Side-chain swaps in a nanobody designed against a DUF503 protein

The target was a DUF503 domain-containing protein from Bacillota, possibly a single domain of it: MFAGICRLGLILPEGNSLKEKRNIVKSIIERLRHRFNISIAEVERHDALRRAGIGFAVVSNEKSHLEKLIHSVVNHIELDGRVEIEFIEQEIL

The starting nanobody, numbered sequentially rather than by an antibody scheme, was: QVQLQESGGGLVQAGGSLRLSCAVSGITVSSANMYWYRQAPGKQRELVAIILRSGFTLYADSAKGRFTISRDNTKNTVYLQMDNLKPEDTAVYYCNAKRDFVNYWGQGTQVTVSS

Backbone model:
């Protein structure tokens, strides 16, 4: 059994208020949760206008499934287009 | 003005290797997220590999273990090393850069893998 923890650093476009940022991030989180059935939340960077953090966790019997899931999540965010990915950090336990 | 120019495509036998290059001007490759996409006839364009500005790399399941994305910041170039090529890898391969919510695309390079 493997557990994967992934943290995404996101960049938002200029000109958003904190309220607008929170709405965008919330929307992305809800779409990802619905589509991938993962434990996901906003983490860190709550006060930055142009930065947000998203964390998610997943359990699998295969490490390759965790990598495939991360690729799918990234692709979904890129297709959504409202944010830009700054970094990805992952850990397999 | 930002330009992306792919090269290194061609005809290759199954099991062979190719290295695609994406020469970039107008932006620094380390300041952008860099992507390789491919599109086969009659199919949707698919994401093959990513190298983020942080250096983190990620691969589609169909590419993992056979393809390697890299960049050379000195030459301002991104590469896709493709090993153990299969006929199903036949497609037009596109380089894409994303920076500050702007997408830049190359014109693509054809890769054809014969059996």
């Amino acid at each position: 059994m493997f557990a994967g923890i992934c943290r995404l650093g996101l960049i938002l476009p200029e000109g958003n208020s904190l309220k607008e940022k929170r709405n965008i991030v919330k929307s992305i989180i809800e779409r990802l949760r619905h589509r991938f059935n993962i434990s996901i939340a906003e983490v860190e960077r709550h006060d930055a206008l142009r930065r947000a953090g998203i964390g998610f966790a997943v359990v699998s019997n295969e490490k390759s499934h965790l990598e495939k899931l991360i690729h799918s999540v990234v692709n979904h965010i890129e297709l959504d287009g409202r944010v830009e990915i700054e970094f990805i950090e992952q850990e397999i336990l | 003005q930002v330009q992306l120019q792919e090269s290194g495509g061609g005809l290759v036998q199954a099991g062979g290797s190719l290295r695609l290059s994406c020469a970039v001007s107008g932006i620094t490759v380390s300041s952008a997220n860099m992507y390789w996409y491919r599109q086969a006839p009659g199919k949707q364009r698919e994401l093959v590999a990513i190298i983020l500005r942080s250096g983190f790399t990620l691969y589609a399941d169909s590419a993992k273990g056979r393809f390697t994305i890299s960049r050379d910041n000195t030459k301002n170039t991104v590469y896709l090393q493709m090993d153990n090529l299969k006929p199903e890898d036949t497609a037009v391969y596109y380089c894409n850069a994303k920076r500050d919510f702007v997408n830049y695309w190359g014109q693509g390079t054809q890769v054809t893998v014969s059996s």

Every structure described here was predicted, and every statement about binding was drawn from those models rather than from measurement.

The first candidate carried p.Leu52Gln + p.Phe101Tyr. Binder Leu52, in CDR2, had rested on target strand residues Phe87 and Ile88, while Phe101, in CDR3, had covered target Ile11, Leu12, Pro13, Val83 and Glu84. Predicted affinity was lower, so the starting sequence remained the working design. Both new side chains hydrogen-bonded to the target backbone, but Tyr101 left Ile11 and Leu12 for target Gly81 and Arg82. The polar bonds may not have repaid the loss of nonpolar contact.

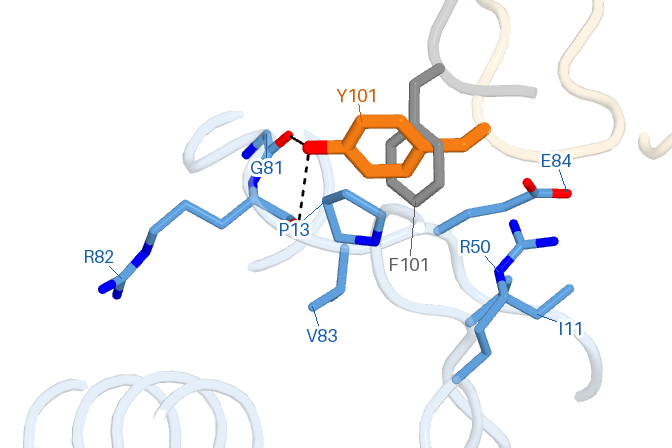
The p.Phe101Tyr swap, with the old side chain gray, the new one orange and target residues, including Ile11, Pro13 and Arg82, blue. Throughout, dashed lines are the polar contacts of just the one model drawn; only those that persist from model to model count as bonds in the text.

In p.Asn33Glu + p.Ser54Gln, the swaps replaced CDR1 Asn33, which had hydrogen-bonded to the backbone of target Ile85, and CDR2 Ser54, which had only grazed target Glu86 and Phe87. Predicted binding was reduced, and the nanobody could not be placed reliably. A glutamate reaching toward target Glu78 and Glu84 may have been repelled, although neither swap was tested alone.

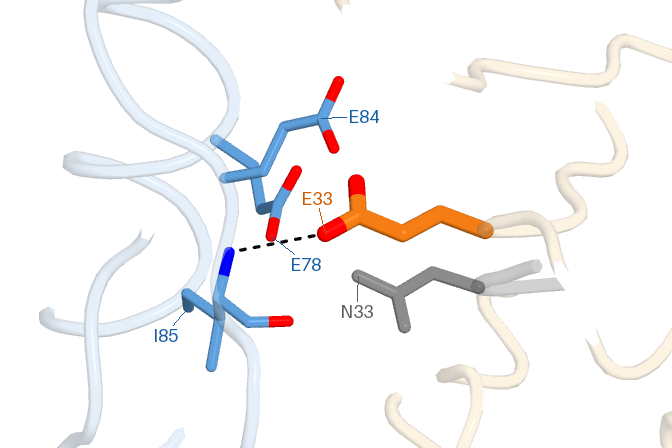
The p.Asn33Glu swap beside target Glu78, Glu84 and Ile85.

The swap p.Tyr59Lys altered a CDR2 residue that had just brushed target His71. Predicted binding was essentially unchanged, and the swap was not kept. The lysine made only marginal contact with target Glu67 and His71, while binder Lys64 lost its salt bridge to Glu67. This edge of the interface appeared to contribute little.

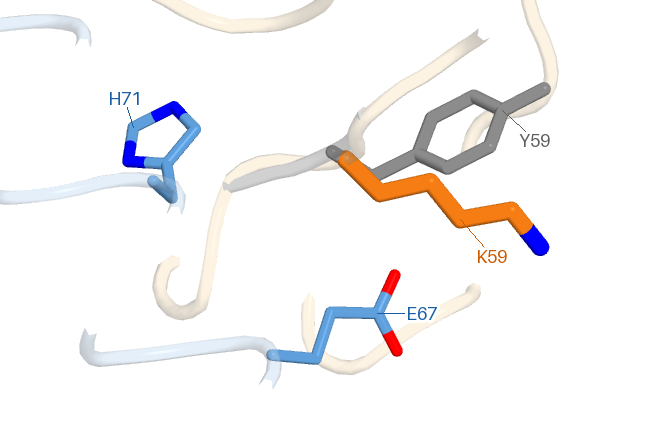
The p.Tyr59Lys swap near target Glu67 and His71.

The candidate p.Asn33Val + p.Lys98Val replaced the partner of target Ile85 together with CDR3 Lys98, which had formed a salt bridge with target helix residue Glu78 and lain against target Glu84. Predicted affinity was much lower, with no dependable model of the complex. Valine side chains can supply neither polar interaction, and Glu78 was probably left without a countercharge.

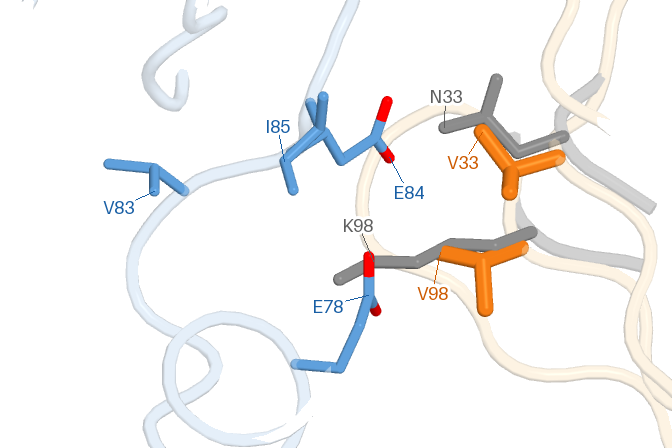
The p.Asn33Val + p.Lys98Val swaps with target Glu78, Val83, Glu84 and Ile85.

With p.Leu52Arg, the binder leucine lying on target Phe87 and Ile88 was changed alone. Predicted binding was greatly reduced, and no convincing arrangement of the two chains emerged. A long, charged side chain was probably ill suited to this nonpolar patch, despite the acidic residues nearby.

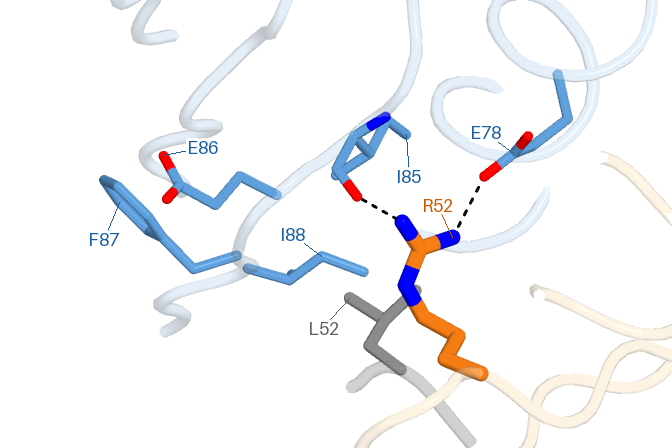
The p.Leu52Arg swap with target Glu78 and Ile85 to Ile88.

Two prolines entered CDR2 in p.Ile50Pro + p.Leu52Pro, where Ile50 had touched target Val74 and Leu52 had touched target Phe87 and Ile88. Predicted affinity stayed about level, and the working design was retained. The nanobody shifted, placing Pro50 against target His71 and Ile88, and Pro52 against target Ile85, Phe87 and Ile88. Binder Leu58 left the helix, but binder Tyr37 hydrogen-bonded to target Asn75, and the backbones of binder Ser54 and target Glu86 paired. Gains and losses apparently cancelled.

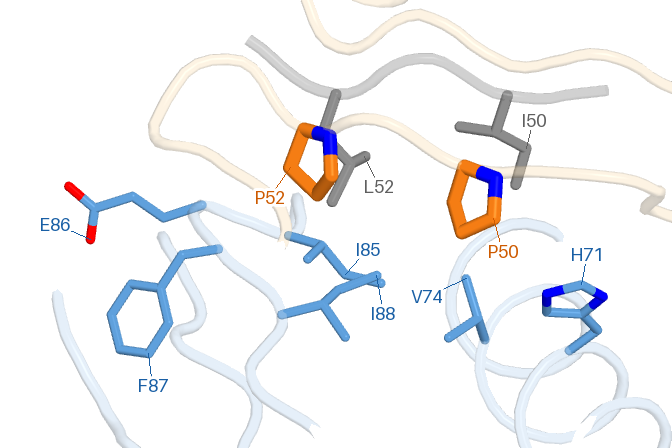
The p.Ile50Pro + p.Leu52Pro swaps with target His71, Val74, Phe87 and Ile88.

The swap p.Leu58Glu concerned the CDR2 leucine seated against Ile70, His71 and Val74 of the target helix. It gave a far lower predicted affinity and left the binding mode uncertain. Burying a carboxylate on that largely nonpolar surface, near target Glu67, was likely to be costly.

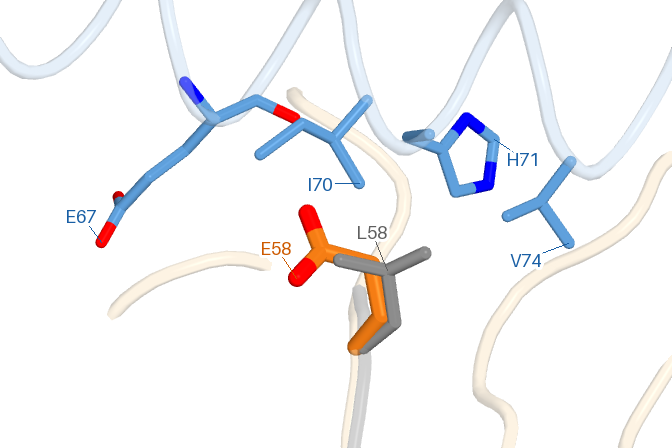
The p.Leu58Glu variant laid onto the working design's pose, with target Glu67, Ile70, His71 and Val74.

In p.Leu52Glu + p.Arg53Tyr, the leucine on target Phe87 and Ile88 was exchanged along with binder Arg53, which had formed a salt bridge with target Glu84. Predicted binding was reduced. The nanobody docked differently, with Glu52 hydrogen-bonded to target Ser72 and Tyr53 against target His65 and Lys68. Adding an acid while removing a base may have disfavored the original, acidic site.

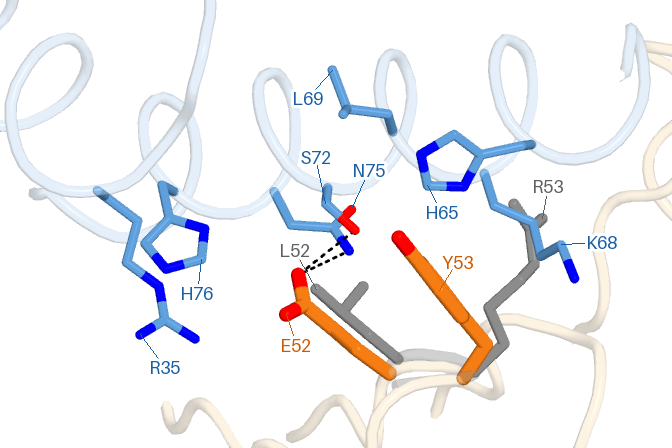
The p.Leu52Glu + p.Arg53Tyr swaps, with the old binder laid onto the new pose, near target His65, Lys68 and Ser72.

The same binder pair, with its contacts to target Phe87, Ile88 and Glu84, was changed in p.Leu52Phe + p.Arg53Leu. Predicted affinity was lower. Phe52 touched target Val74, Glu78, Ile85 and Ile88, and Leu53 lay against target Glu86. Binder Asp100 gained a salt bridge to target Arg50, while binder Leu58 lost target Ile70. Either the missing bridge to Glu84 or the bulkier ring could have been responsible.

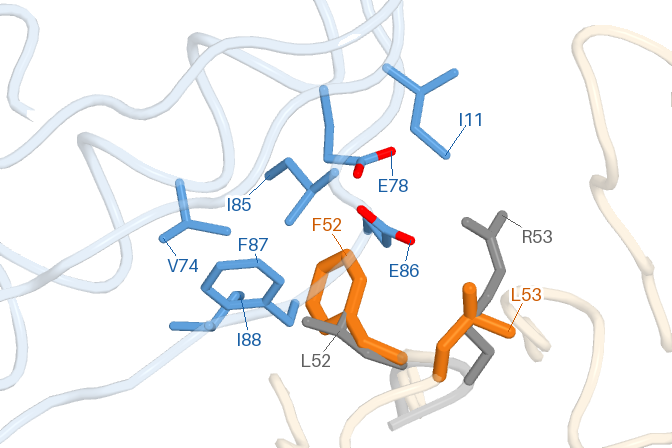
The p.Leu52Phe + p.Arg53Leu swaps among target Val74, Glu78 and Ile85 to Ile88.

The candidate p.Phe56Tyr + p.Lys98Leu altered a CDR2 ring that had leaned on target Ile88 and the lysine paired with target Glu78. Predicted binding was sharply reduced, and the model offered no trustworthy contacts. Loss of the positive charge was a plausible cause, though the added hydroxyl could not be excluded.

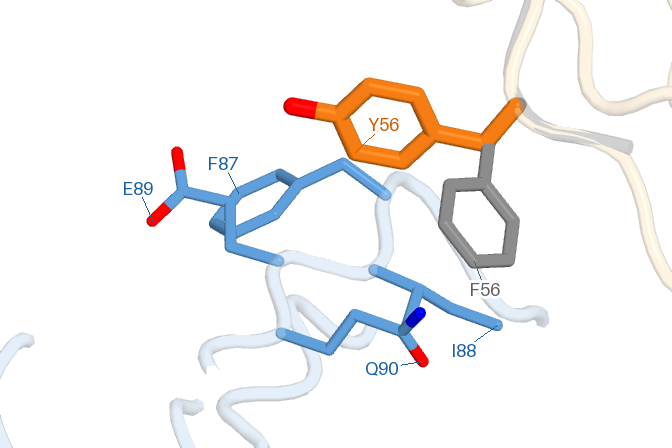
The p.Phe56Tyr swap laid onto the working design's pose, beside target Phe87 to Gln90.

With p.Leu58Trp, a large ring replaced the binder leucine on target Ile70, His71 and Val74. The result was a lower predicted affinity. Trp58 kept His71 and reached target Ile88, which binder Leu52 no longer touched, and binder Asp61 came close to the like-charged target Glu67. The ring seemed too large to fit without disturbing its neighbors.

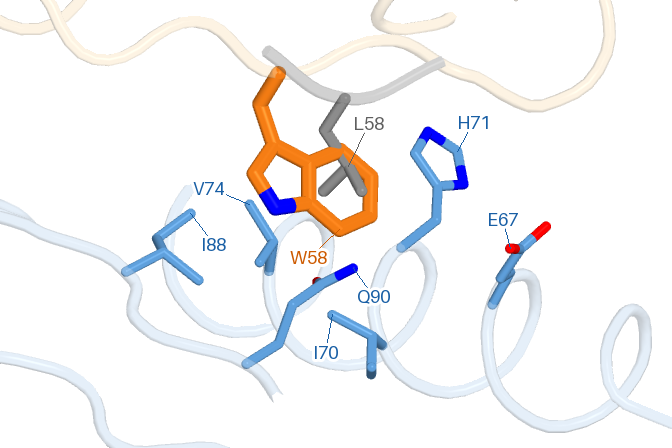
The p.Leu58Trp swap with target Ile70, His71, Val74 and Ile88.

The swap p.Phe101Lys exchanged only the CDR3 ring that had covered target Ile11 to Pro13, Val83 and Glu84. Predicted binding was reduced, and the complex was poorly defined. A flexible, charged chain was presumably a weak substitute for a flat hydrophobic group on this mostly nonpolar surface.

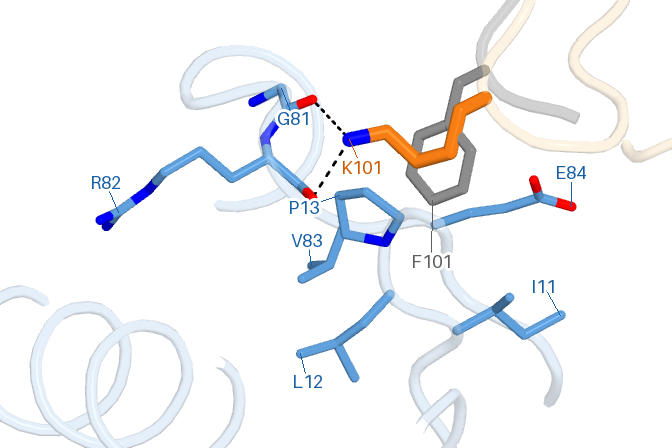
The p.Phe101Lys swap with target Ile11, Leu12, Pro13 and Val83.

In p.Leu52Ile + p.Phe101Arg, both the binder's contact with target Phe87 and Ile88 and its cover over target Ile11 to Pro13 were altered. Predicted affinity was much lower, and no reliable placement was found. Arginine probably shared the difficulty of lysine at position 101, and the branching of isoleucine may have added to it.

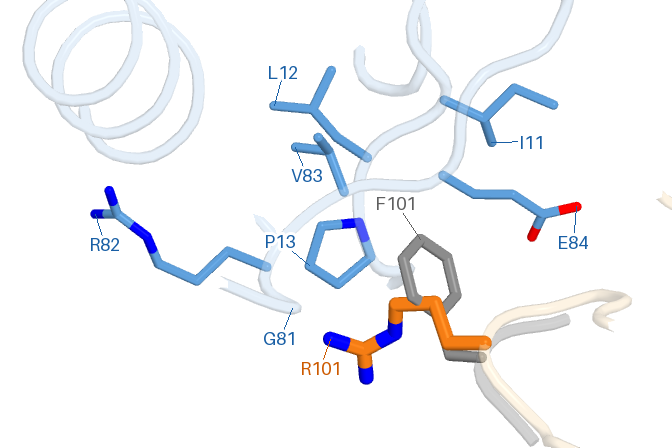
The p.Phe101Arg swap with target Ile11 to Pro13 and Gly81 to Glu84.

The candidate p.Asn33Asp + p.Leu58Thr changed the binder residues that had engaged the backbone of target Ile85 and the helix at target Ile70, His71 and Val74. Predicted binding was about the same, and neither swap was adopted. Asp33 lost the hydrogen bond and sat near the like charge of target Glu78. Thr58 kept only His71, although binder Phe56 took up Ile70. The contacts did not explain why so little changed.

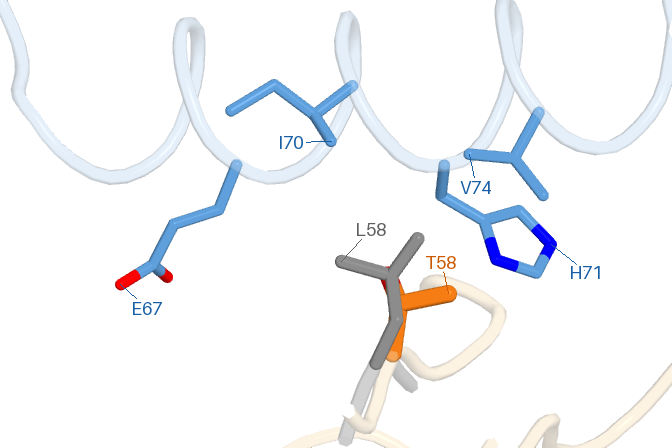
The p.Leu58Thr swap with target Glu67, Ile70, His71 and Val74.

In p.Asp100Asn + p.Phe101Gly, both original CDR3 residues had hydrogen-bonded to target Glu84 through their backbones, and the ring had also covered the patch around target Pro13. This candidate had a lower predicted affinity. The backbone bonds survived, but all the ring's packing disappeared, which suggested that those bonds could not compensate for an uncovered patch.

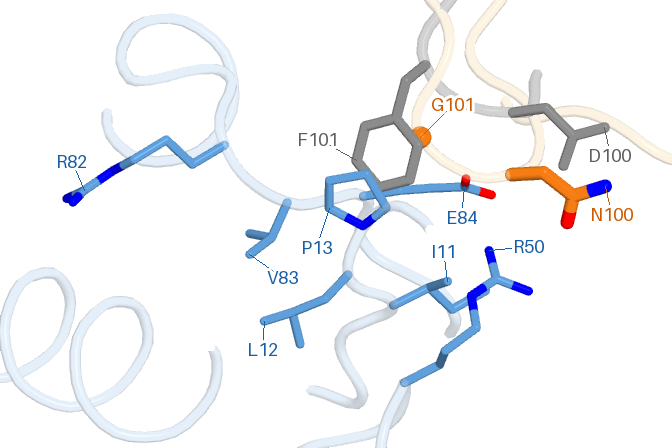
The p.Asp100Asn + p.Phe101Gly swaps with target Ile11, Pro13, Arg50 and Glu84.

The swap p.Lys98Phe changed only the binder lysine that had bridged to target Glu78. Predicted binding was reduced, and the nanobody's position became uncertain. Together with the valine and leucine candidates, this implied that hydrophobic bulk could not replace positive charge here.

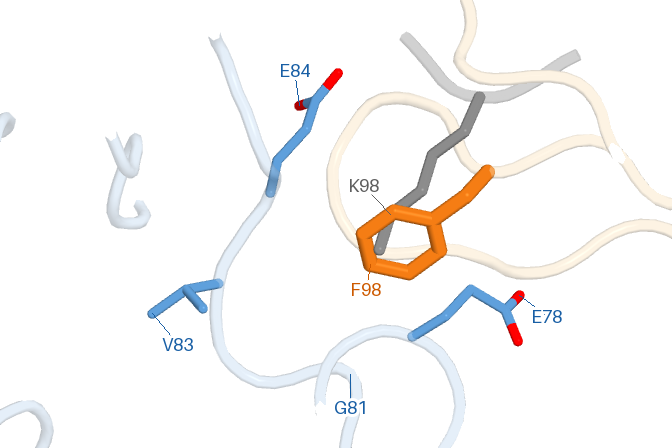
The p.Lys98Phe swap with target Glu78, Gly81, Val83 and Glu84.

With p.Tyr35His, the change fell on a CDR1 tyrosine that had both pressed against target Glu78 and hydrogen-bonded to it. Predicted affinity scarcely moved, and the working design kept its tyrosine. His35 preserved the hydrogen bond without the packing, and binder Asp100 came near the like-charged target Glu84. The hydrogen bond may have been the more useful part of the contact.

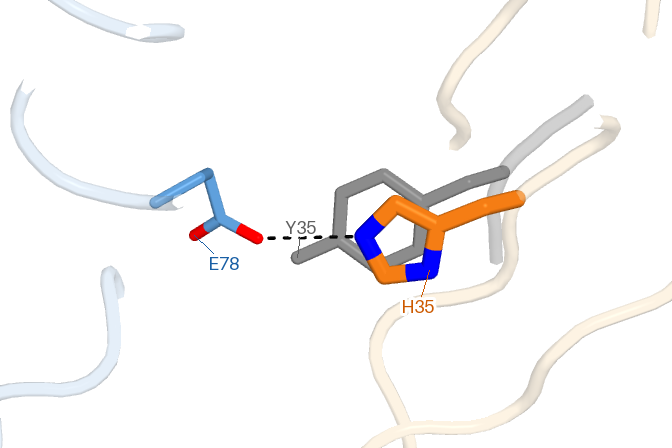
The p.Tyr35His swap beside target Glu78.

The swap p.Lys98Arg replaced the binder lysine that had paired with target Glu78 and lain along target Glu84. Predicted affinity was much higher, and this candidate became the working design. Arg98 kept both contacts and added hydrogen bonds to the backbone of target Gly81 and Val83. Elsewhere, binder Arg53 bonded to the backbone of target Ile85, and binder Leu58 lost target Val74. The guanidinium group probably helped because it could pair with the acid and donate to the adjacent loop at once.

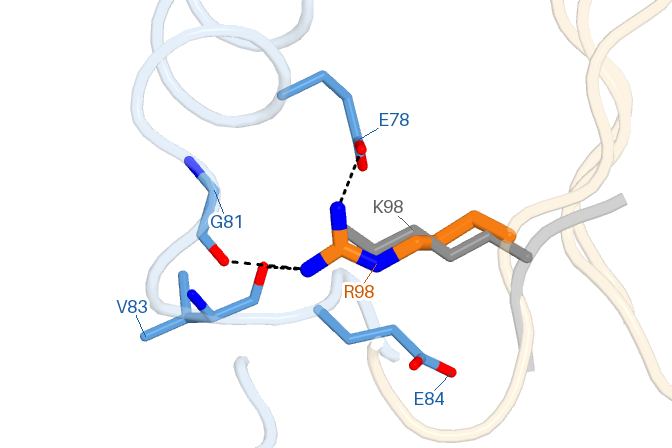
The p.Lys98Arg swap with target Glu78, Gly81, Val83 and Glu84.

On that background, p.Tyr59Leu + p.Asp100Ser replaced the tyrosine skimming target His71 and the aspartate whose backbone had bonded to target Glu84. Predicted binding was improved, and both swaps were kept. Leu59 remained peripheral, Ser100 retained the backbone bond, and binder Arg53 gained packing against Glu84. Removing a negative charge near that glutamate may have relieved repulsion, but the swaps were not separated, and the earlier asparagine at position 100 had not offset the loss of binder Phe101.

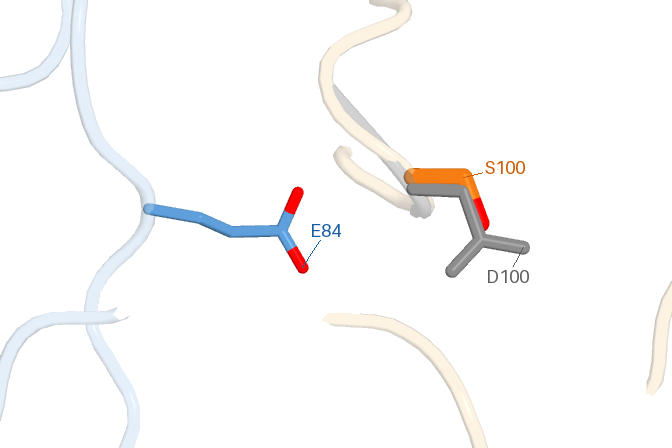
The p.Asp100Ser swap beside target Glu84.

The best design overall thus carried p.Tyr59Leu + p.Lys98Arg + p.Asp100Ser, with a confidently modelled interface and a much higher predicted affinity than the starting nanobody. Its sequence was: QVQLQESGGGLVQAGGSLRLSCAVSGITVSSANMYWYRQAPGKQRELVAIILRSGFTLLADSAKGRFTISRDNTKNTVYLQMDNLKPEDTAVYYCNARRSFVNYWGQGTQVTVSS

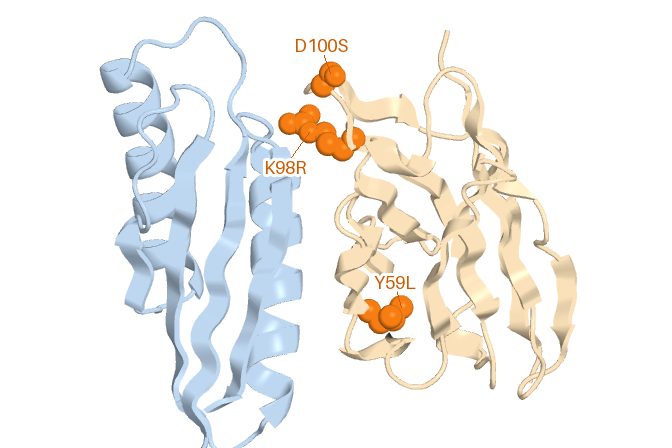
The final complex, with the target pale blue, the binder pale orange and the side chains that differ from the start as orange spheres.

Taken together, the predictions favored a binder that met target Glu78 and Glu84 with positive charge and hydrogen-bond donors. The clearest preference was for arginine at binder position 98, which in the final model bridged both acids and bonded to the loop between them. Binder Arg53, a donor at position 35 and a small neutral residue at position 100 suited the same region, on less direct evidence. Binder Asn33 held the target backbone, although aspartate was tolerated there in one pairing.

Around this polar center, the predictions favored nonpolar side chains of fitting size: binder Phe101 over target Ile11 to Pro13 and Val83, binder Leu52 and Phe56 by target Ile88, and binder Ile50 and Leu58 against the helix. Prolines at 50 and 52 and threonine at 58 were tolerated within double swaps, and position 59 accepted varied chemistry. The changes to avoid, according to the models, were a hydrophobic residue at binder position 98, a charge at 52, 58 or 101, a very large ring at 58, and removal of the ring at 101.